# Side chains and loops at a minibinder interface

The target was a surface-adhesin protein E-like domain-containing protein from Acinetobacter, possibly a single domain of it: MIKKLLYCLLILPSFAQAEWEFYSEDNERNYYFDYNRVKVTDINLRYITYWTKSIYHSDLVKDTIYVNDYYLTLYYGNCSESTLAIKTLALYNKKGDLRYQNTVPTKYNPVLPDSRGEVLLEKLCRYAFN

The starting design was a 90-residue minibinder: MVEVTNEEKVEMVKALKKISKKDKRKIMKKISKVLKKNGTGIPANILVGLFGVGGDSDFQFDILALLAETQEGKILFKKLFKKAKKLASQ

The predicted pose of the binder on its target:
Amino acid sequence: MIKKLLYCLLILPSFAQAEWEFYSEDNERNYYFDYNRVKVTDINLRYITYWTKSIYHSDLVKDTIYVNDYYLTLYYGNCSESTLAIKTLALYNKKGDLRYQNTVPTKYNPVLPDSRGEVLLEKLCRYAFN
Amino acid sequence: MVEVTNEEKVEMVKALKKISKKDKRKIMKKISKVLKKNGTGIPANILVGLFGVGGDSDFQFDILALLAETQEGKILFKKLFKKAKKLASQ
């Protein structure tokens, strides 16, 4: 029916909002990124910034980090050299209250082969410059 | 003069995954103290979580590289690396 088609068209804009996309997991956390939070900071040198979200799915007793607590991490990426640096680390509880935030100014270091950081950087570099 | 190689940082990441949470907490307290002196105040309990059973190896590598930016940090790294390898082999 034509009415159902029109209703679907009205819904489409809502899914275009910023969304965290799953890209990896390990024994403790699920890892997400967001295409809408990728920024080109130097077109010629092919530098980007991007955010990741990593959410705990396993309980880490006695380190005071609990299931559904999450990190938001700001990375700097060099797409030409395949290097990354950490800029900001923020820890939130599951309710979204900030528990810890600091600048973690590392230098650019090579991504490790076959790491989740390599996979993500390659994906975001392709998105940003292709 | 003391130097820390990228291979040693990778091996340290691997060794830290194999040791007990209690021993890891002791190591992270020492790392946290030196990082704070160098301007990066990451509490030890946060470092324990970041260096948990899983974790992001690129992030962990970068934190160890940050530790190794000073001669004091390099000396601490060597001491803790030897300790972590011993504990990981038990």
């Amino acid at each position: 029916m034509i009415k159902k088609l029109l209703y679907c068209l009205l819904i489409l804009p809502s899914f275009a909002q910023a969304e965290w996309e799953f890209y990896s997991e390990d024994n403790e956390r699920n890892y997400y990124f967001d295409y809408n939070r990728v920024k080109v900071t130097d077109i010629n040198l092919r530098y980007i910034t991007y955010w990741t979200k990593s959410i705990y799915h396993s309980d880490l007793v006695k380190d005071t980090i609990y299931v559904n607590d999450y990190y938001l991490t700001l990375y700097y990426g060099n797409c030409s050299e395949s290097t990354l640096a950490i800029k900001t680390l923020a820890l939130y509880n599951k309710k979204g209250d900030l528990r810890y935030q600091n600048t973690v100014p590392t230098k650019y270091n090579p991504v490790l082969p076959d790491s989740r950081g390599e996979v993500l950087l390659e994906k975001l570099c392709r998105y940003a410059f292709n | 003069m003391v130097e820390v190689t990228n291979e040693e940082k990778v091996e340290m990441v691997k060794a830290l995954k194999k040791i007990s949470k209690k021993d890891k907490r002791k190591i992270m307290k020492k790392i946290s103290k030196v990082l704070k002196k160098n301007g990066t105040g990451i509490p030890a309990n946060i470092l324990v979580g970041l260096f948990g059973v899983g974790g992001d190896s690129d992030f962990q590598f970068d934190i160890l590289a940050l530790l190794a930016e000073t001669q004091e940090g390099k000396i601490l790294f060597k001491k803790l690396f030897k300790k972590a390898k011993k504990l990981a082999s038990q």

The site spanned several target strands and their flanking loops. The binder's helix 3 and the loop before it lay against target Tyr100 and Val104, the following loop reached target Asp26, Glu28 and Arg116, and helix 4 covered target Ile86, Asn109 and Leu112.

All structures and binding effects described here were computed, not measured in a laboratory. Each step introduced two mutations into the running best binder, initially the starting design.

## The loops flanking helix 3

Step 1 put methionine in place of Ile42 and aspartate in place of Gly55. Predicted affinity was lower than that of the running best. Methionine touched target Asn102 instead of Tyr100 and Val104, while position 55 lost its backbone hydrogen bonds to target Asp26 and Arg116. Repulsion between the two aspartates may have contributed.

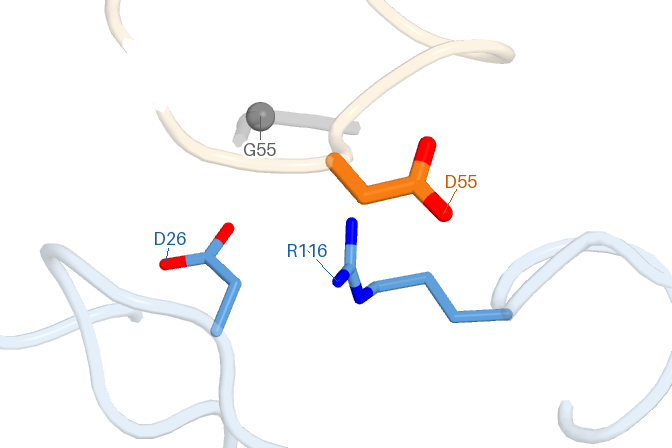
Aspartate (orange) in place of Gly55 (gray) near target Asp26 and Arg116 (blue), with the old binder laid onto the new pose. The close-ups each come from a single predicted structure, whose polar contacts are dashed; the text follows the consensus of the predictions, so the two can differ.

Step 2 put valine in place of Thr40 and threonine in place of Ala65. Per the model, this probably lowered affinity. Valine still rested against target Val104, and position 65 still only grazed target Asn109, so local contacts explained little. Elsewhere, contacts with target Val61, Thr106 and Arg116 were lost.

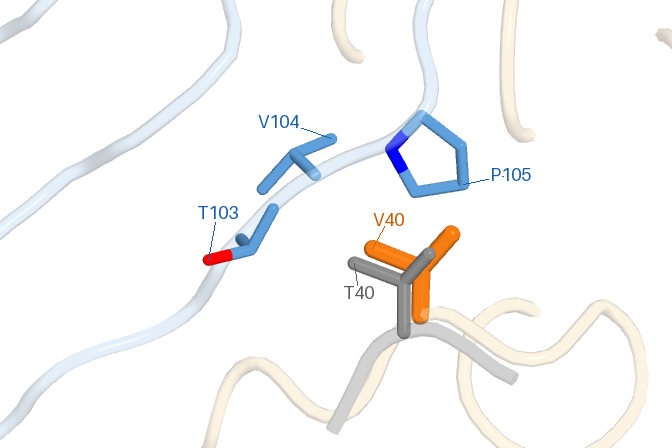
Valine in place of Thr40, beside target Thr103, Val104 and Pro105.

Step 3 put arginine in place of Lys21 and lysine in place of Val53. In the prediction, the binder became stickier, and both mutations were carried forward. Arginine hydrogen-bonded to the backbone of target Leu60 instead of Val61. Position 53 stopped packing against target Glu28 but kept its backbone bond there, and binder Ile63 gained contact with target Ile86. A positive charge may have suited this acidic target loop, though neither mutation was tested alone.

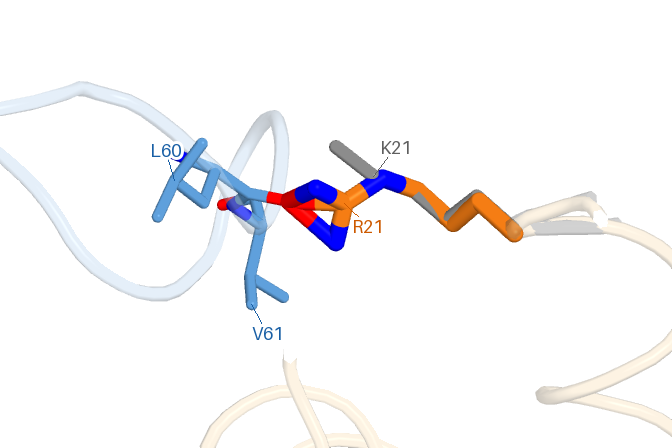
Arginine in place of Lys21, beside target Leu60 and Val61.

Step 4 put glutamate in place of Pro43 and serine in place of Ala65. Modelled affinity fell far below that of the running best. Proline had lain against target Tyr100, which glutamate hardly reached, while position 65 stayed peripheral. Contacts from helix 4 to target Leu84 and Thr106 also disappeared. Proline's rigid, nonpolar ring plausibly suited the aromatic surface better than a flexible acid.

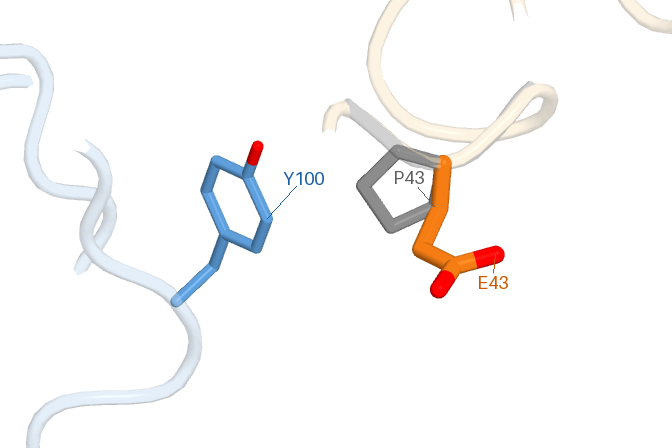
Glutamate in place of Pro43, beside target Tyr100.

## Helices 3 and 4 and the loop between them

Step 5 put glutamate in place of Asn45 and alanine in place of Asp58. According to the model, affinity probably dropped sharply. Asn45 had hydrogen-bonded to target Thr64, and Asp58 to target Ser115 and the backbone of Leu112 and Gly117. Alanine's side chain could make no such bonds, but the variant had no reliable pose to inspect.

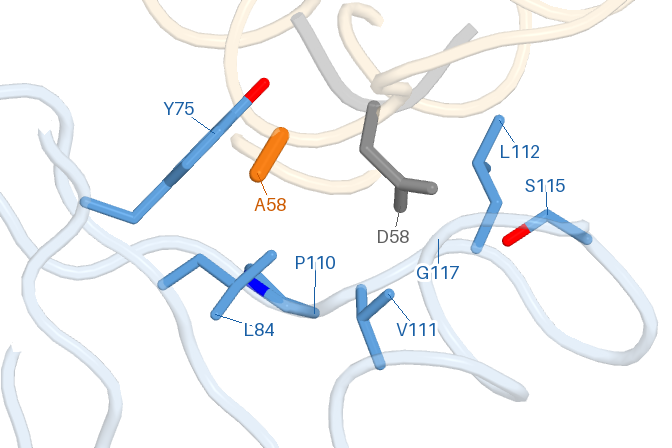
Alanine in place of Asp58, near target Leu112, Ser115 and Gly117.

Step 6 put alanine in place of Thr40 and valine in place of Asp58. The binder was predicted to be far less sticky, and its placement was uncertain. Alanine offered less surface to target Val104, and valine lacked aspartate's hydrogen-bond acceptors. Together with step 5, this suggested that position 58 needed its carboxylate.

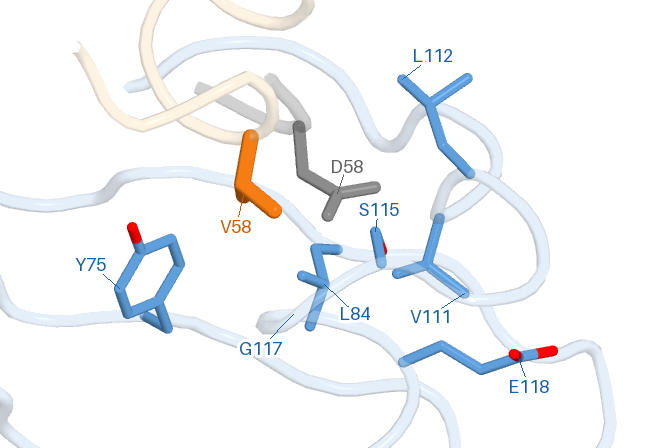
Valine in place of Asp58, near target Leu84, Leu112, Ser115 and Gly117.

Step 7 put isoleucine in place of Val48 and glutamine in place of Gly54. Computed affinity was much lower than the running best's. Position 48 remained marginal. Glutamine touched target Asp26 and bonded to the backbone of target Asn27, but the binder lost backbone bonds to target Tyr56 and Glu28 and a contact with target Leu89. Accommodating a side chain may have distorted the loop.

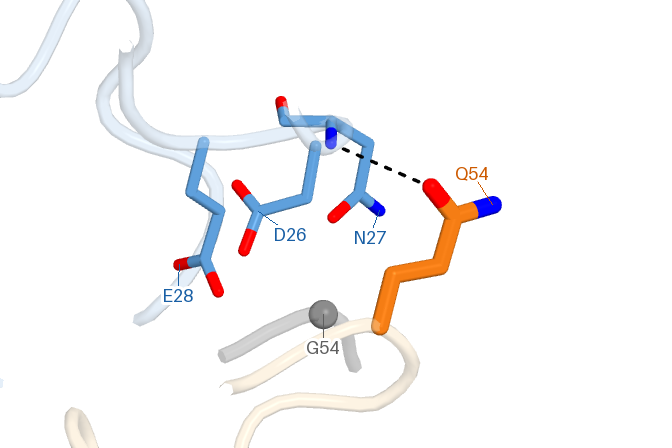
Glutamine in place of Gly54, beside target Asp26, Asn27 and Glu28.

Step 8 put histidine in place of Lys53 and arginine in place of Gly54. Per the model, this probably cut affinity severely. The old residues had bonded through their backbones to target Glu28 and Asn27, and the new contacts could not be trusted. As in step 7, the loop may have needed glycine's conformational freedom.

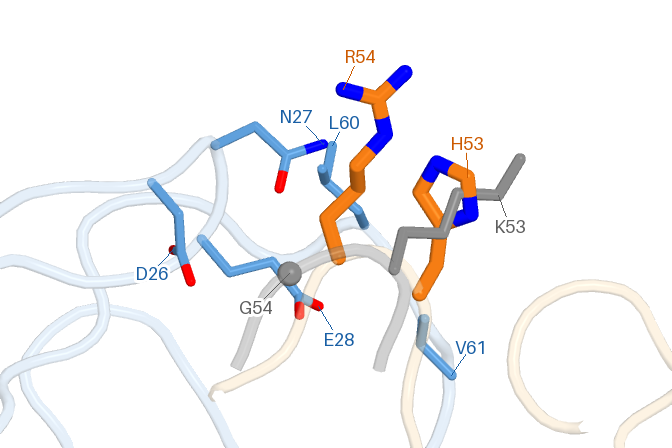
Histidine in place of Lys53 and arginine in place of Gly54, near target Asn27, Glu28 and Val61.

Step 9 put phenylalanine in place of Leu50 and arginine in place of Asp58. The modelled binder became much less sticky and had no dependable pose. Leucine had fitted against target Tyr71 and Leu89, where a ring might have been crowded. Arginine reversed the charge at position 58 and replaced hydrogen-bond acceptors with donors.

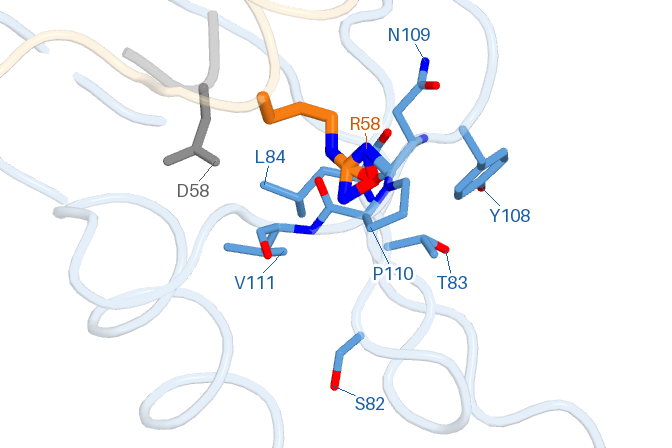
Arginine in place of Asp58, near target Leu84, Asn109 and Pro110.

Step 10 put lysine in place of Arg21 and asparagine in place of Asp56. Predicted affinity was far lower, with no convincing placement. Arg21 had bonded to the backbone of target Leu60, while Asp56 had bonded to target Tyr75 and lain against target Arg116. Since the starting design had docked with Lys21, the lost negative charge was a plausible but unproven cause.

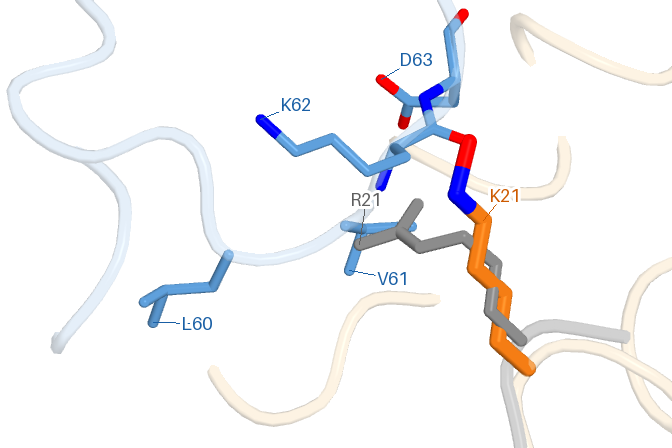
Lysine in place of Arg21, near target Leu60 through Asp63.

Step 11 put leucine in place of Gly52 and methionine in place of Gly55. The model indicated a probable steep loss of affinity and left the pose unresolved. Gly52 had skimmed target Glu28, and the backbone of Gly55 had bonded to target Asp26 and Arg116. Bulky hydrophobic groups perhaps obstructed that close, polar approach.

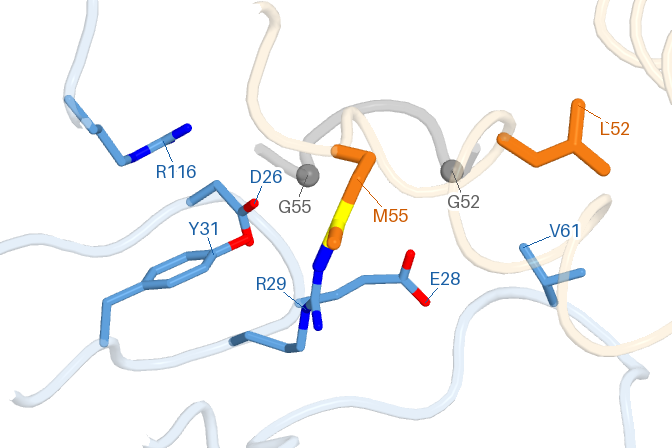
Leucine in place of Gly52 and methionine in place of Gly55, near target Asp26, Glu28 and Arg116.

Step 12 put glutamate in place of Gly55 and tryptophan in place of Glu69. In the prediction, the binder was far less sticky, with no secure position. Glutamate may have been repelled by target Asp26, while tryptophan removed an acid that had rested against target Lys107.

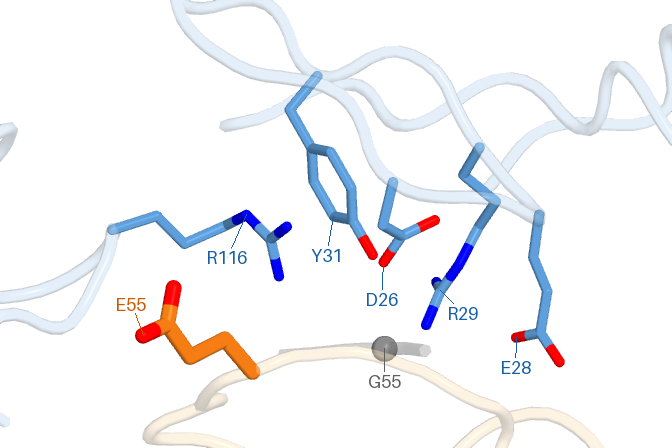
Glutamate in place of Gly55, laid onto the earlier design's pose near target Asp26, Glu28 and Arg116.

Step 13 put asparagine in place of Gly54 and leucine in place of Phe61. Expected affinity was far below the running best's, and the new contacts were uncertain. Asparagine may have disturbed the backbone bond to target Asn27, and leucine offered less surface than the ring that had covered target Asn109 and Leu112.

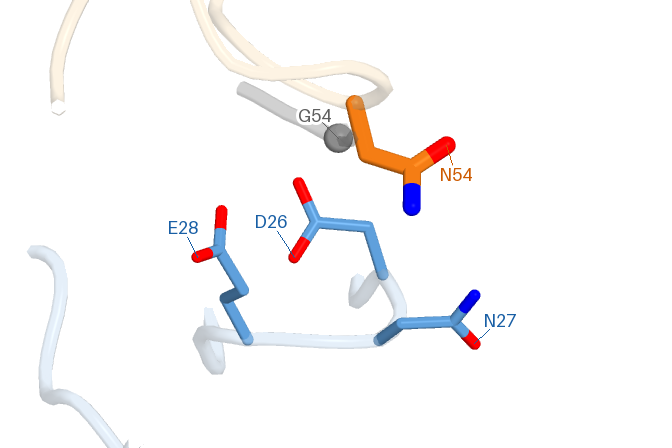
Asparagine in place of Gly54, near target Asp26, Asn27 and Glu28.

Step 14 put arginine in place of Gly55 and phenylalanine in place of Ala65. Per the model, affinity probably fell greatly, and no credible pose emerged. Ala65 had only brushed target Asn109, whereas Gly55 had bonded to target Asp26 and Arg116. Acidic, hydrophobic and basic replacements at position 55 had all accompanied losses, suggesting a constraint of space or backbone shape.

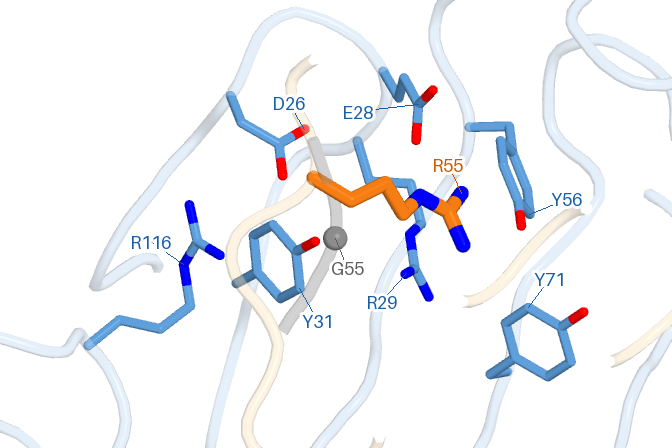
Arginine in place of Gly55, laid onto the earlier design's pose near target Asp26, Tyr31 and Arg116.

## The target loop around Val61 and the strand face

Step 15 put asparagine in place of Gly49 and tyrosine in place of Lys53. The binder was predicted to be stickier and became the running best. Asn49 kept the backbone bond to target Tyr56, packed against target Val61 and Ile65, and bonded to the backbone of target Asp63. Tyr53 covered target Leu60 and Val61 while its backbone bonded to target Asn27 and Glu28. Together they apparently added packing while preserving the existing backbone bonds.

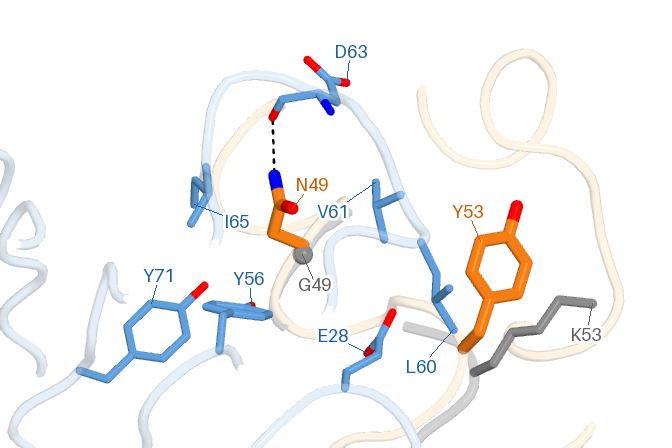
Asparagine in place of Gly49 and tyrosine in place of Lys53, near target Leu60, Val61, Asp63 and Ile65.

Step 16 put lysine in place of Arg25 and asparagine in place of Asp62. Computed affinity was about the same, so neither mutation was kept. Position 25 lost its salt bridge to target Asp63 and binder Asn49 lost its bond there, but binder Arg21 formed a new, possibly compensating, bridge. Asn62 retained aspartate's contacts with target Ile86, Thr106 and Asn109, suggesting that shape and hydrogen bonding mattered more than charge.

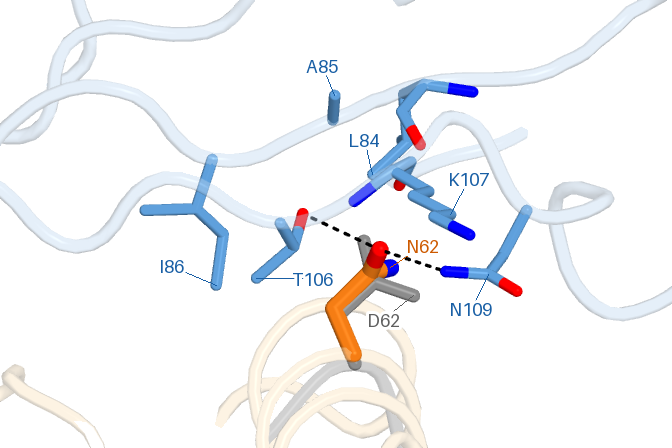
Asparagine in place of Asp62, beside target Ile86, Thr106 and Asn109.

Step 17 put tryptophan in place of both Pro43 and Ser57. According to the model, this probably reduced affinity drastically, and the pose was unreliable. Proline had packed against target Tyr100, and serine had scarcely touched target Leu112 and Ser115. Either large ring might have prevented the binder from seating.

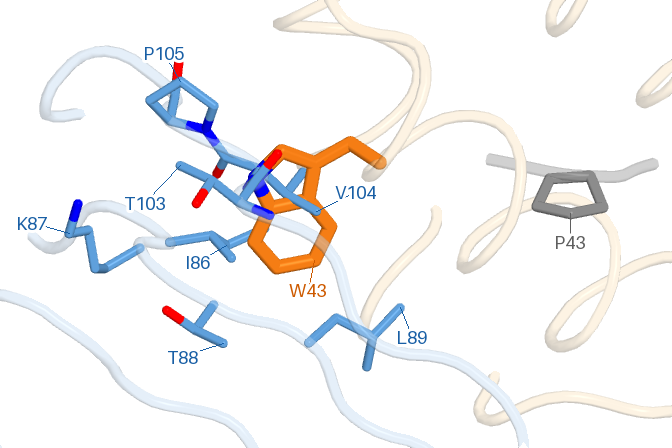
Tryptophan in place of Pro43, laid onto the earlier design's pose near target Leu89, Thr103 and Val104.

## The whole interface

The best design came from step 15. It carried Arg21, Asn49 and Tyr53, had a confidently modelled interface, and was predicted to bind far better than the start.

Its sequence was: MVEVTNEEKVEMVKALKKISRKDKRKIMKKISKVLKKNGTGIPANILVNLFGYGGDSDFQFDILALLAETQEGKILFKKLFKKAKKLASQ

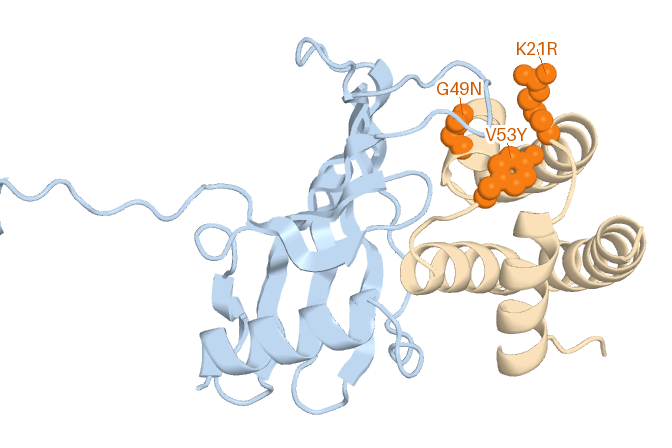
The final complex, with the target pale blue, the binder pale orange and side chains differing from the start as orange spheres.

The predictions favored a binder with Asp58 bonded into the target loop around Ser115, glycines at 54 and 55 beside target Asp26 through Glu28, and probably an acid at 56. Nonpolar binder residues Ile42, Pro43, Ile46, Leu50 and Phe59 covered the target strands, with Phe61 alongside. Binder Arg21, Asn49 and Tyr53 gave the target loop around Val61 both hydrogen bonds and packing, while position 62 accepted an acid or its amide.

Because mutations came in pairs, these individual preferences remained inferences. The predictions favored leaving Asp58, Pro43 and the loop glycines at 54 and 55 unchanged, and avoiding added bulk that cost existing backbone hydrogen bonds.